# Designing a nanobody against a NifU C-terminal domain

The binder covered a largely helical surface on a NIF system FeS cluster assembly NifU C-terminal domain-containing protein from Candidatus Uhrbacteria. The patch mixed hydrophobic side chains with a histidine and several charged residues.

Target sequence: MDARLQIEEGIAHLKPILASAGRAIDVVEVATPKAVIRLSGFCGGCACSDSYKQGLRDLIAERCPELTDISFIEV

Starting nanobody (VHH): EVQLVESGGGLVQPGGSLRLSCAASGFTISDYYMAWFRQAPGKEREFVAESTSGGIKFYGASVVGRFTMSRDDSKNTVYLQMNSLRAEDTAVYYCAALPVSSEDYEYQYWGQGTLVTVSS

Predicted complex (target, then binder):
Amino acid sequence: MDARLQIEEGIAHLKPILASAGRAIDVVEVATPKAVIRLSGFCGGCACSDSYKQGLRDLIAERCPELTDISFIEV
Amino acid sequence: EVQLVESGGGLVQPGGSLRLSCAASGFTISDYYMAWFRQAPGKEREFVAESTSGGIKFYGASVVGRFTMSRDDSKNTVYLQMNSLRAEDTAVYYCAALPVSSEDYEYQYWGQGTLVTVSS
């Protein structure tokens, strides 16, 4: 299964919850071993942003272990 | 009959702790995203915490670092450990369940709620 689709499937249920708080998670790029994820509406560098980054790293490690270089863009 | 029953709410002083439980019946939580939401008087319902079926946790900004969600699939129960409680945590807390196979991503089952009051 396509690694991008695996990530999208894993985060799909969070999107409505985040949208109600004015936030979004988007998959920007997947090119093994790299993935780039955008976090929108988080307060950049705060505990909530960091907690979500860790949860997303764990989710990607579970679903797509070949993706070892995970980076985030905060807007 | 599907039921989610929350318990553990009560009156607690600021800085105190409470542990909420949510016992599920009529389905097996292992195939569900399990979540806690809360609603304070006059406010919209707010996301508090979620546990994926694989045990990955996500938290709302207002509670991160203070609340910890856990699940015990053998008891078909989820928990919310609430530490360092503040007055703004006063709300009715709801347990909710979403099948991992859901296509519309709306939480399907909801409990009746348990009241948490944080006041000196």
């Amino acid at each position: 299964m396509d690694a991008r689709l695996q990530i999208e499937e894993g985060i799909a249920h969070l999107k409505p919850i985040l949208a109600s708080a004015g936030r979004a998670i988007d998959v920007v790029e997947v090119a093994t071993p790299k993935a780039v994820i955008r976090l929108s509406g988080f307060c950049g560098g705060c505990a909530c942003s960091d907690s979500y980054k860790q949860g997303l790293r764990d989710l990607i490690a579970e679903r797509c272990p070949e993706l070892t270089d995970i980076s985030f863009i905060e807007v | 009959e599907v039921q989610l029953v929350e318990s553990g709410g009560g009156l607690v002083q600021p800085g105190g702790s409470l542990r909420l439980s949510c016992a599920a019946s009529g389905f097996t939580i292992s195939d569900y995203y399990m979540a806690w939401f809360r609603q304070a008087p006059g406010k919209e319902r707010e996301f508090v915490a979620e546990s994926t079926s694989g045990g990955i946790k996500f938290y709302g900004a207002s509670v991160v670092g203070r609340f910890t969600m856990s699940r015990d699939d053998s008891k078909n129960t989820v928990y919310l450990q609430m530490n360092s409680l503040r007055a703004e945590d006063t709300a009715v807390y709801y347990c909710a369940a979403l099948p991992v196979s859901s296509e519309d991503y709306e939480y399907q089952y909801w409990g009746q709620g348990t009241l948490v009051t944080v006041s000196s």

Nothing here was measured: the structures and the effects on binding were all computational predictions. Residues are numbered sequentially along each chain, without an antibody numbering scheme.

At the start, the binder's CDR1 and CDR3 met target His13, CDR2 lay across target Leu14, Tyr52, Gly55 and Leu59, and the framework reached target Ile17, Ala47 and Cys48. Each step made substitutions in the baseline, the best binder up to that point.

Step 1. Leu98Asn replaced a CDR3 leucine that only grazed target His13. Predicted affinity was far lower. The asparagine found no steady contact with the target. So small a lost contact hardly explains the drop, and the leucine may also have supported its own loop.

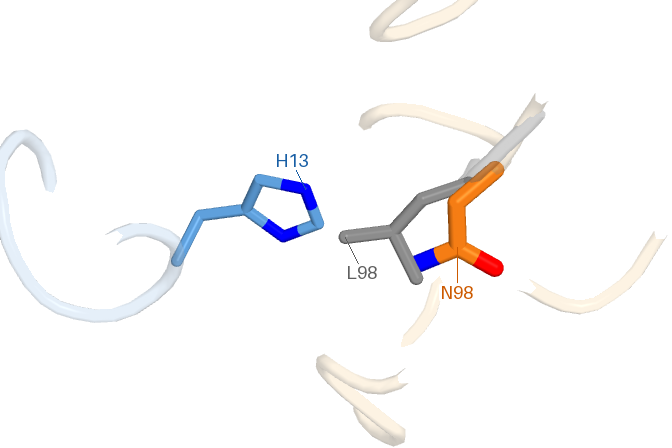
Leu98Asn beside target His13, with the old side chain in gray, the new one in orange and target residues in blue. These views use one predicted model apiece and draw its polar contacts as dashes; the text goes by what most predictions agree on, which may be fewer bonds.

Step 2. Thr52Ser/Gly54Glu/Ile56Val changed CDR2, where Thr52 brushed target His13, Gly54 brushed target Glu62, and Ile56 rested on target Gly55, Asp58 and Leu59. The design ranked higher and became the baseline. Glu54 formed a salt bridge with target Arg63, Val56 kept the isoleucine's partners, and Ser52 had no steady contact. The binder's Leu98 also settled against target His13. The charge pair was a plausible contributor, though no substitution was tested alone.

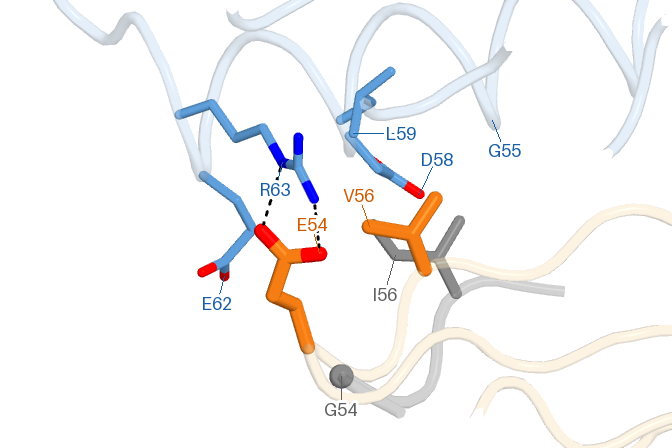
Ile56Val and Gly54Glu with target Gly55, Asp58, Leu59, Glu62 and Arg63.

Step 3. Glu103Tyr/Asp104Gly/Gln108Glu altered CDR3 residues that had no steady hold on the target. The ranking was about the same, so the baseline stayed. The replacements made no lasting contact either, and gains elsewhere, including binder Phe37 against target Ile17, brought no evident benefit.

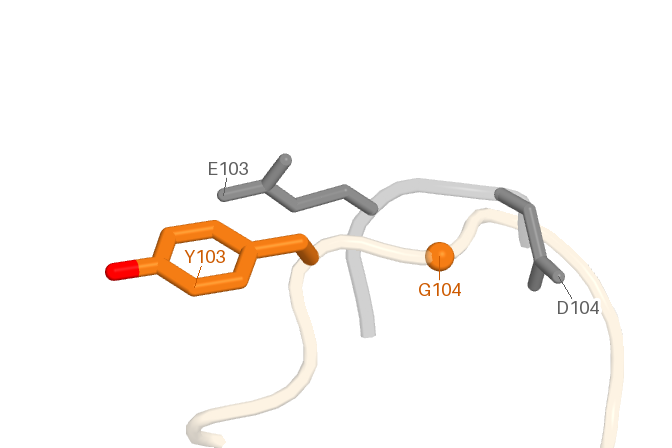
Glu103Tyr and Asp104Gly, with no target residue near enough to draw.

Step 4. Glu103Tyr was tried alone, again replacing a glutamate with no regular target partner. Predicted affinity was essentially unchanged, and the substitution was not kept. The tyrosine also stayed clear of the target, which probably left it little to contribute.

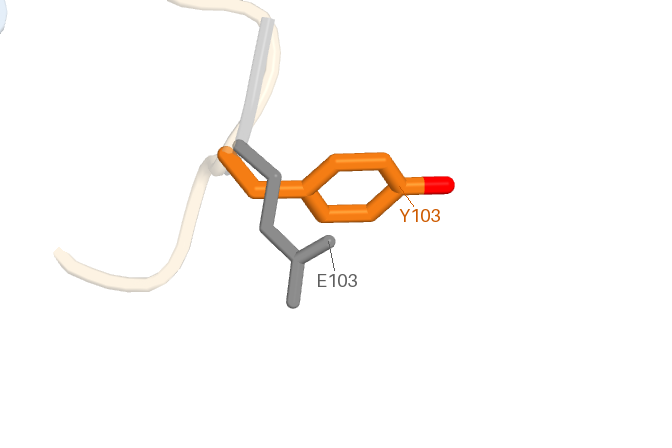
Glu103Tyr, with no target residue within drawing range.

Step 5. Phe58Tyr/Tyr59Trp/Tyr107Met changed three aromatics. Phe58 sat against target Leu14, Tyr52, Gly55 and Leu56, while Tyr59 skimmed target Ser51 and Tyr52, and Tyr107 skimmed target His13 and Ile17. This design ranked far lower. The binder shifted: Trp59 took over the phenylalanine's site, Tyr58 hydrogen-bonded through backbone to target Ser51, and Met107 had no steady contact. Binder Val56 lost its packing, suggesting that the new arrangement fitted CDR2 poorly.

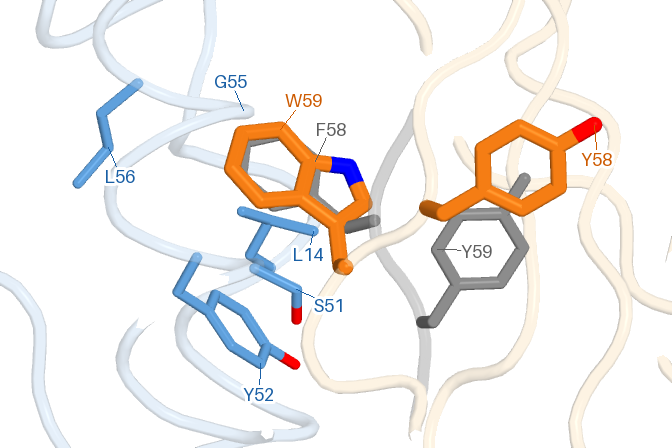
Tyr59Trp and Phe58Tyr with target Leu14, Ser51, Tyr52, Gly55 and Leu56.

Step 6. Glu103Tyr/Asp104Gly/Tyr105Gly combined two substitutions at CDR3 positions lacking steady contacts with the removal of a ring that lay on target Ala12 and His13. Predicted affinity rose, and all three were carried forward. Tyr103 now reached target Glu9, while the glycines lightly touched target His13. Binder Tyr107 packed against that histidine, and binder Phe37 against target Ile17. Given steps 3 and 4, removing Tyr105 may have let the loop reseat, though that change was never isolated.

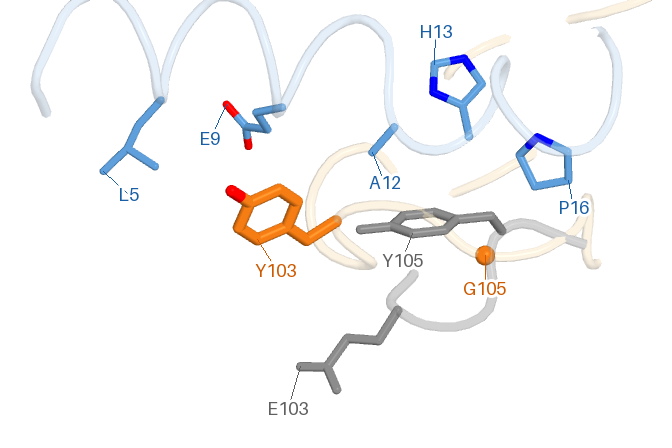
Tyr105Gly and Glu103Tyr with target Leu5, Glu9, Ala12, His13 and Pro16.

Step 7. Lys57Tyr/Tyr103Lys/Gly105Ala replaced the tyrosine on target Glu9, along with Lys57 and Gly105, which grazed target Gly55 and His13 respectively. The result ranked lower. Tyr57 and Ala105 kept those faint contacts, but Lys103 made no steady one, despite carrying the opposite charge to target Glu9. That loss may have contributed, as may reduced loop freedom at binder position 105.

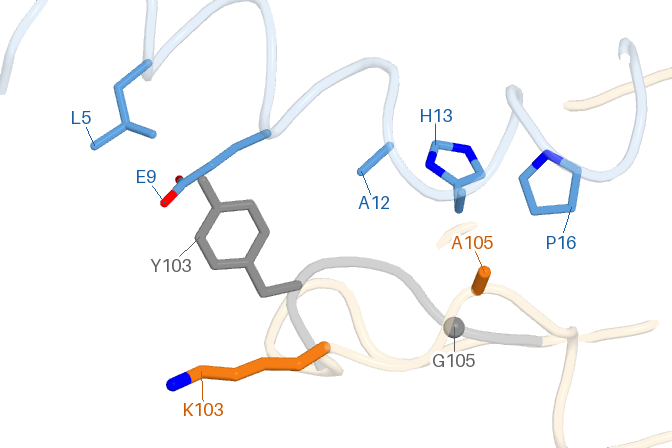
Tyr103Lys and Gly105Ala with target Leu5, Glu9, Ala12, His13 and Pro16.

Step 8. Tyr33Trp/Glu54Gln/Tyr59Trp changed CDR1's Tyr33, which rested on target His13, the glutamate paired with target Arg63, and Tyr59, which brushed target Ser51 and Tyr52. Predicted affinity fell sharply. Trp33 touched target His13 and Leu59, and Trp59 remained peripheral. Neutral Gln54 kept a contact with target Glu62 but could not form the salt bridge. The missing charge and the larger ring at binder position 33 were both possible causes.

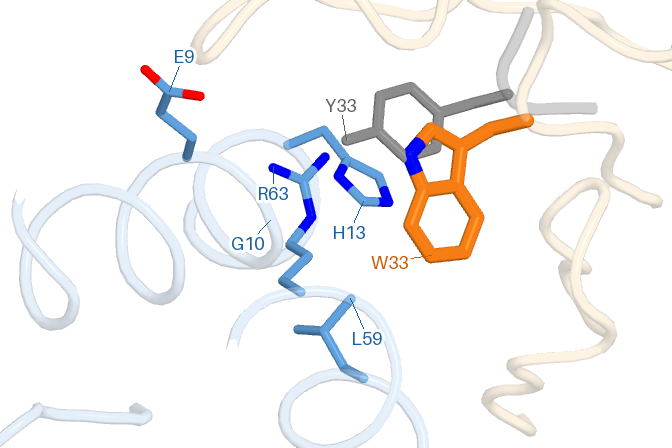
Tyr33Trp with target Glu9, Gly10, His13, Leu59 and Arg63.

Step 9. Val56Trp enlarged the side chain lying on target Gly55, Asp58 and Leu59. It ranked about level with the baseline and was not adopted. The tryptophan spread across target Asp58, Leu59, Glu62 and Arg63, while binder Glu54 came close to target Glu62. Repulsion between those glutamates may have offset the broader packing.

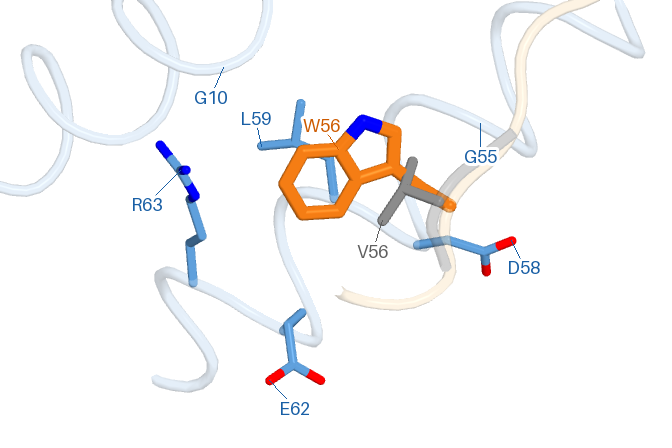
Val56Trp with target Gly55, Asp58, Leu59, Glu62 and Arg63.

Step 10. Tyr33Trp/Tyr103Asn/Tyr107Leu replaced the tyrosine on target Glu9 and both tyrosines on target His13. The design ranked far lower. Its placement was too uncertain to read contacts from, although disturbing both rings around the histidine could have been costly.

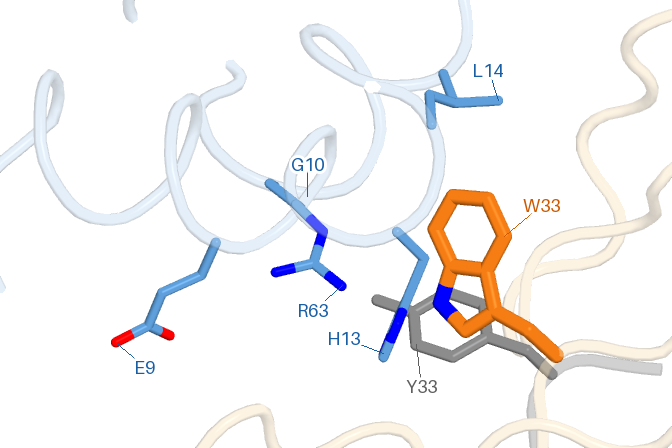
Tyr33Trp with target Glu9, Gly10, His13, Leu14 and Arg63.

Step 11. Glu50Asn/Phe58Trp/Gly105Ala altered Glu50, which hydrogen-bonded to target His13 and lay against it and Leu14. The set also changed Phe58, on target Leu14, Tyr52, Gly55 and Leu56, and Gly105, which skimmed the histidine. Predicted affinity was much lower. Asn50 kept the hydrogen bond without the packing, Trp58 additionally reached target Ile11, and Ala105 met target Pro16. Binder Leu98 and Tyr107 lost their packing on the histidine, and binder Phe37 left target Ile17, suggesting that the new contacts came at the expense of the wider fit.

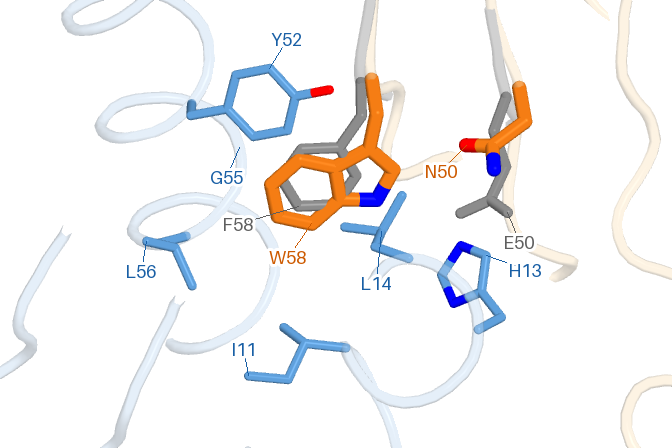
Phe58Trp and Glu50Asn with target Ile11, His13, Leu14, Tyr52, Gly55 and Leu56.

Step 12. Tyr33His/Val56Ser/Tyr103His put smaller or more polar groups in place of residues resting on target His13, the Gly55–Leu59 stretch and Glu9, respectively. The ranking dropped steeply. His33 stayed on target His13, but His103 had no steady partner. Ser56 touched only target Leu59, hydrogen-bonding to its backbone. That bond apparently could not make up for the packing lost across the interface.

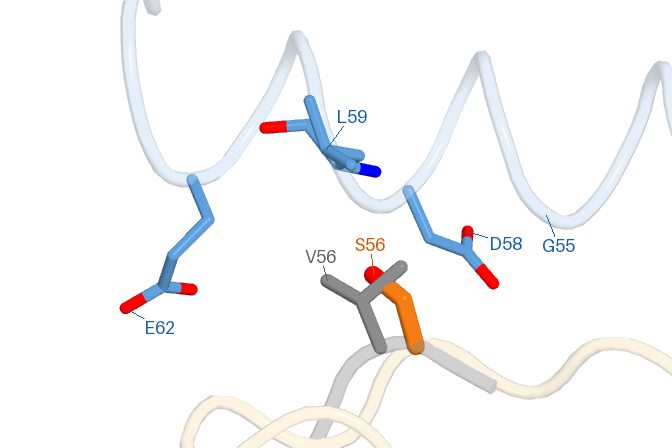
Val56Ser with target Gly55, Asp58, Leu59 and Glu62.

Step 13. Tyr103Asn, on its own, replaced the ring against target Glu9. Predicted affinity hardly moved, and the baseline kept its tyrosine. Asparagine maintained the contact, although binder Phe37 slipped from target Ile17. An aromatic ring therefore seemed dispensable here, pointing to the other substitutions as the likelier problem in step 10.

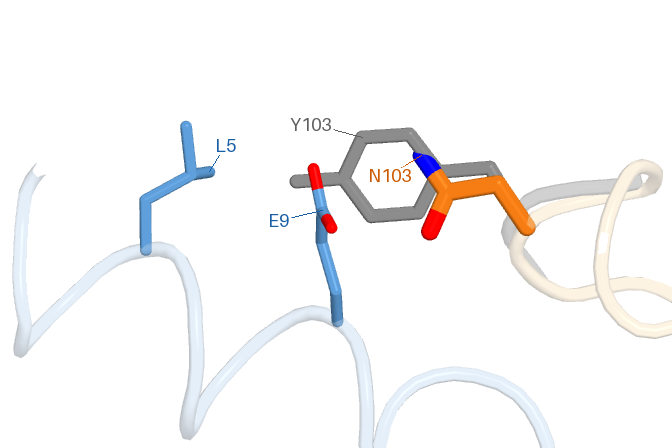
Tyr103Asn with target Leu5 and Glu9.

Step 14. Val100Ser changed a CDR3 valine in marginal contact with target Glu9. The design ranked higher and became the baseline. Serine's contact was equally faint, but binder Tyr103 gained packing on target Ala12. A small polar residue may have suited the loop better, though the contacts explained little.

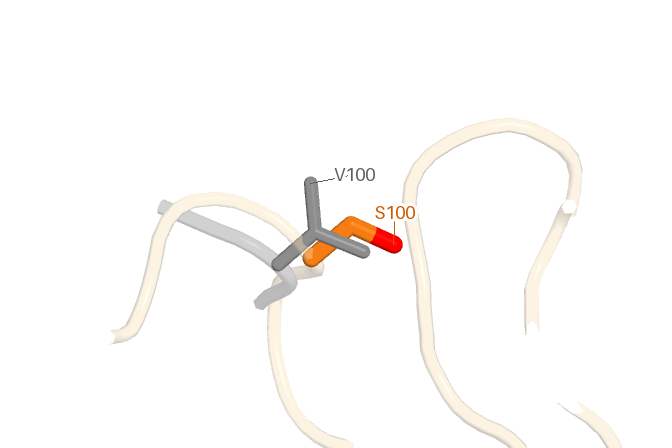
Val100Ser, with no target residue close enough to show.

Step 15. Tyr33Leu/Glu54Arg/Ser100Arg changed Tyr33, which lay on target His13 and now hydrogen-bonded to target Arg63, along with that arginine's salt-bridge partner and the serine near target Glu9. Predicted affinity was far lower. Leu33 still touched the histidine and Arg54 touched target Glu62, but both bonds to target Arg63 were gone. Binder Arg100 also sat near that positive charge, probably adding repulsion.

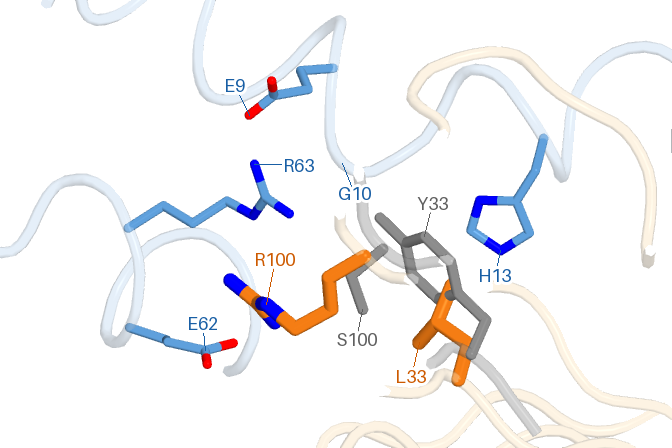
Tyr33Leu and Ser100Arg with target Glu9, Gly10, His13, Glu62 and Arg63.

Step 16. Val56Gly/Tyr103His/Gly104Lys replaced the valine on target Gly55, Asp58 and Leu59, the tyrosine on target Glu9 and Ala12, and a glycine grazing target Ala12 and His13. It ranked far below the baseline. All the new residues made only faint contact. Glycine has no side chain to cover the helix, so lost packing at binder position 56 probably contributed.

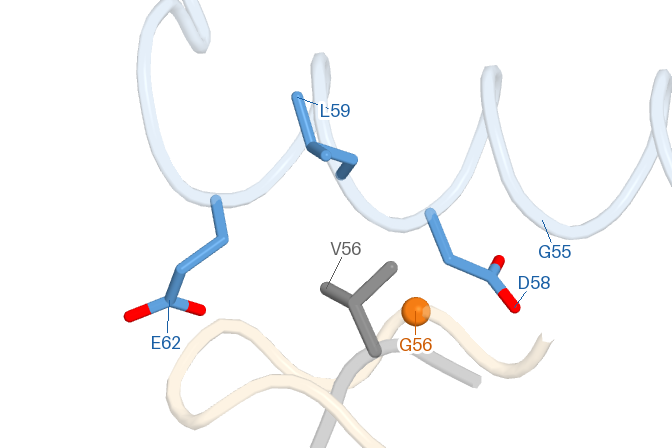
Val56Gly with target Gly55, Asp58, Leu59 and Glu62.

Step 17. Tyr33Asn alone replaced the residue linking target His13 and Arg63. Predicted affinity was lower. The asparagine scarcely reached the histidine and made no bond to the arginine, while binder Glu50 lost its packing on target Leu14. Tyrosine's ring and hydroxyl seemed well spaced to serve both partners.

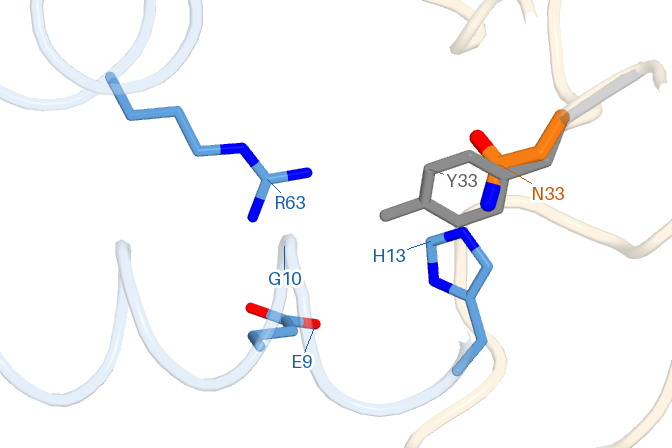
Tyr33Asn with target Glu9, Gly10, His13 and Arg63.

Step 18. Glu54Asp/Val56Arg/Phe58Val changed the CDR2 residues that paired with target Arg63, covered target Gly55, Asp58 and Leu59, and sat between target Leu14 and Tyr52. The design ranked much lower, and no reliable binding arrangement emerged. A shorter acid, an added positive charge and a missing ring could each have contributed.

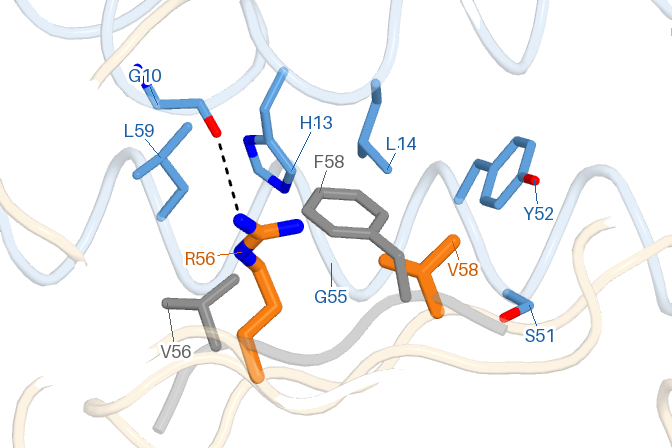
Val56Arg and Phe58Val with target His13, Leu14, Tyr52, Gly55 and Leu59.

Step 19. Tyr33Arg/Phe58Val/Ser100Ala replaced the tyrosine on target His13 and Arg63, the phenylalanine on target Leu14, Tyr52, Gly55 and Leu56, and the serine brushing target Glu9. Predicted affinity dropped heavily. The binder could not be placed with confidence, perhaps because both aromatic anchors were gone.

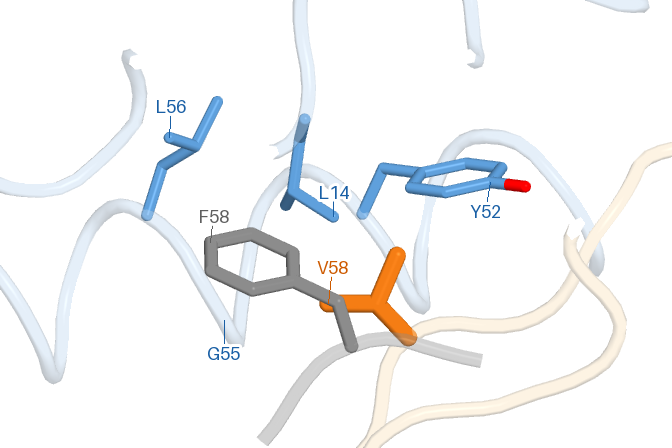
Phe58Val with target Leu14, Tyr52, Gly55 and Leu56.

The best design overall came from step 14 and carried Thr52Ser/Gly54Glu/Ile56Val/Val100Ser/Glu103Tyr/Asp104Gly/Tyr105Gly. It ranked far higher than the start, with a confidently predicted interface.

Final nanobody: EVQLVESGGGLVQPGGSLRLSCAASGFTISDYYMAWFRQAPGKEREFVAESSSEGVKFYGASVVGRFTMSRDDSKNTVYLQMNSLRAEDTAVYYCAALPSSSYGGEYQYWGQGTLVTVSS

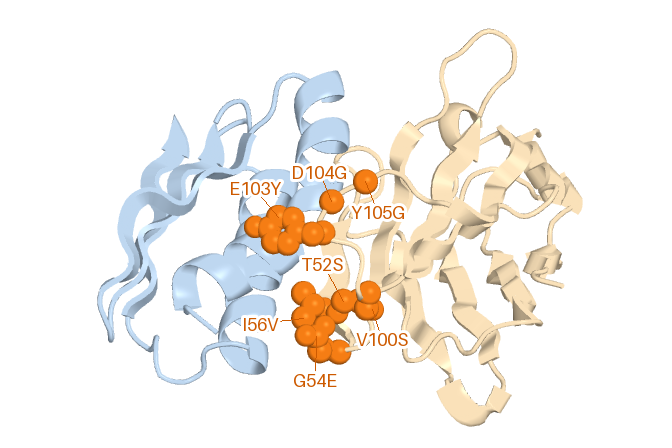
The whole final complex, with the target in pale blue, the binder in pale orange and side chains that differ from the start as orange spheres.

Against this target, the predictions favored surrounding His13 with the binder's Tyr33, Leu98 and Tyr107, plus a hydrogen bond from Glu50. Single substitutions supported tyrosine at 33 and leucine at 98, since asparagine ranked lower at both. In CDR2, the favored pattern was phenylalanine at 58 against target Leu14 and Tyr52, a hydrophobic side chain at 56 over target Leu59, and glutamate at 54 facing target Arg63. The framework's Phe37 and Phe47 covered target Ile17, while its Ala61 and Val64 met target Cys48, Ala47 and Ser51.

In CDR3, the predictions favored serine at 100 and glycines at 104 and 105, and accepted tyrosine or asparagine at 103. They argued against positive charge near target Arg63, glycine or serine at binder position 56, and replacing binder Phe58, although those lessons rested on combined substitutions.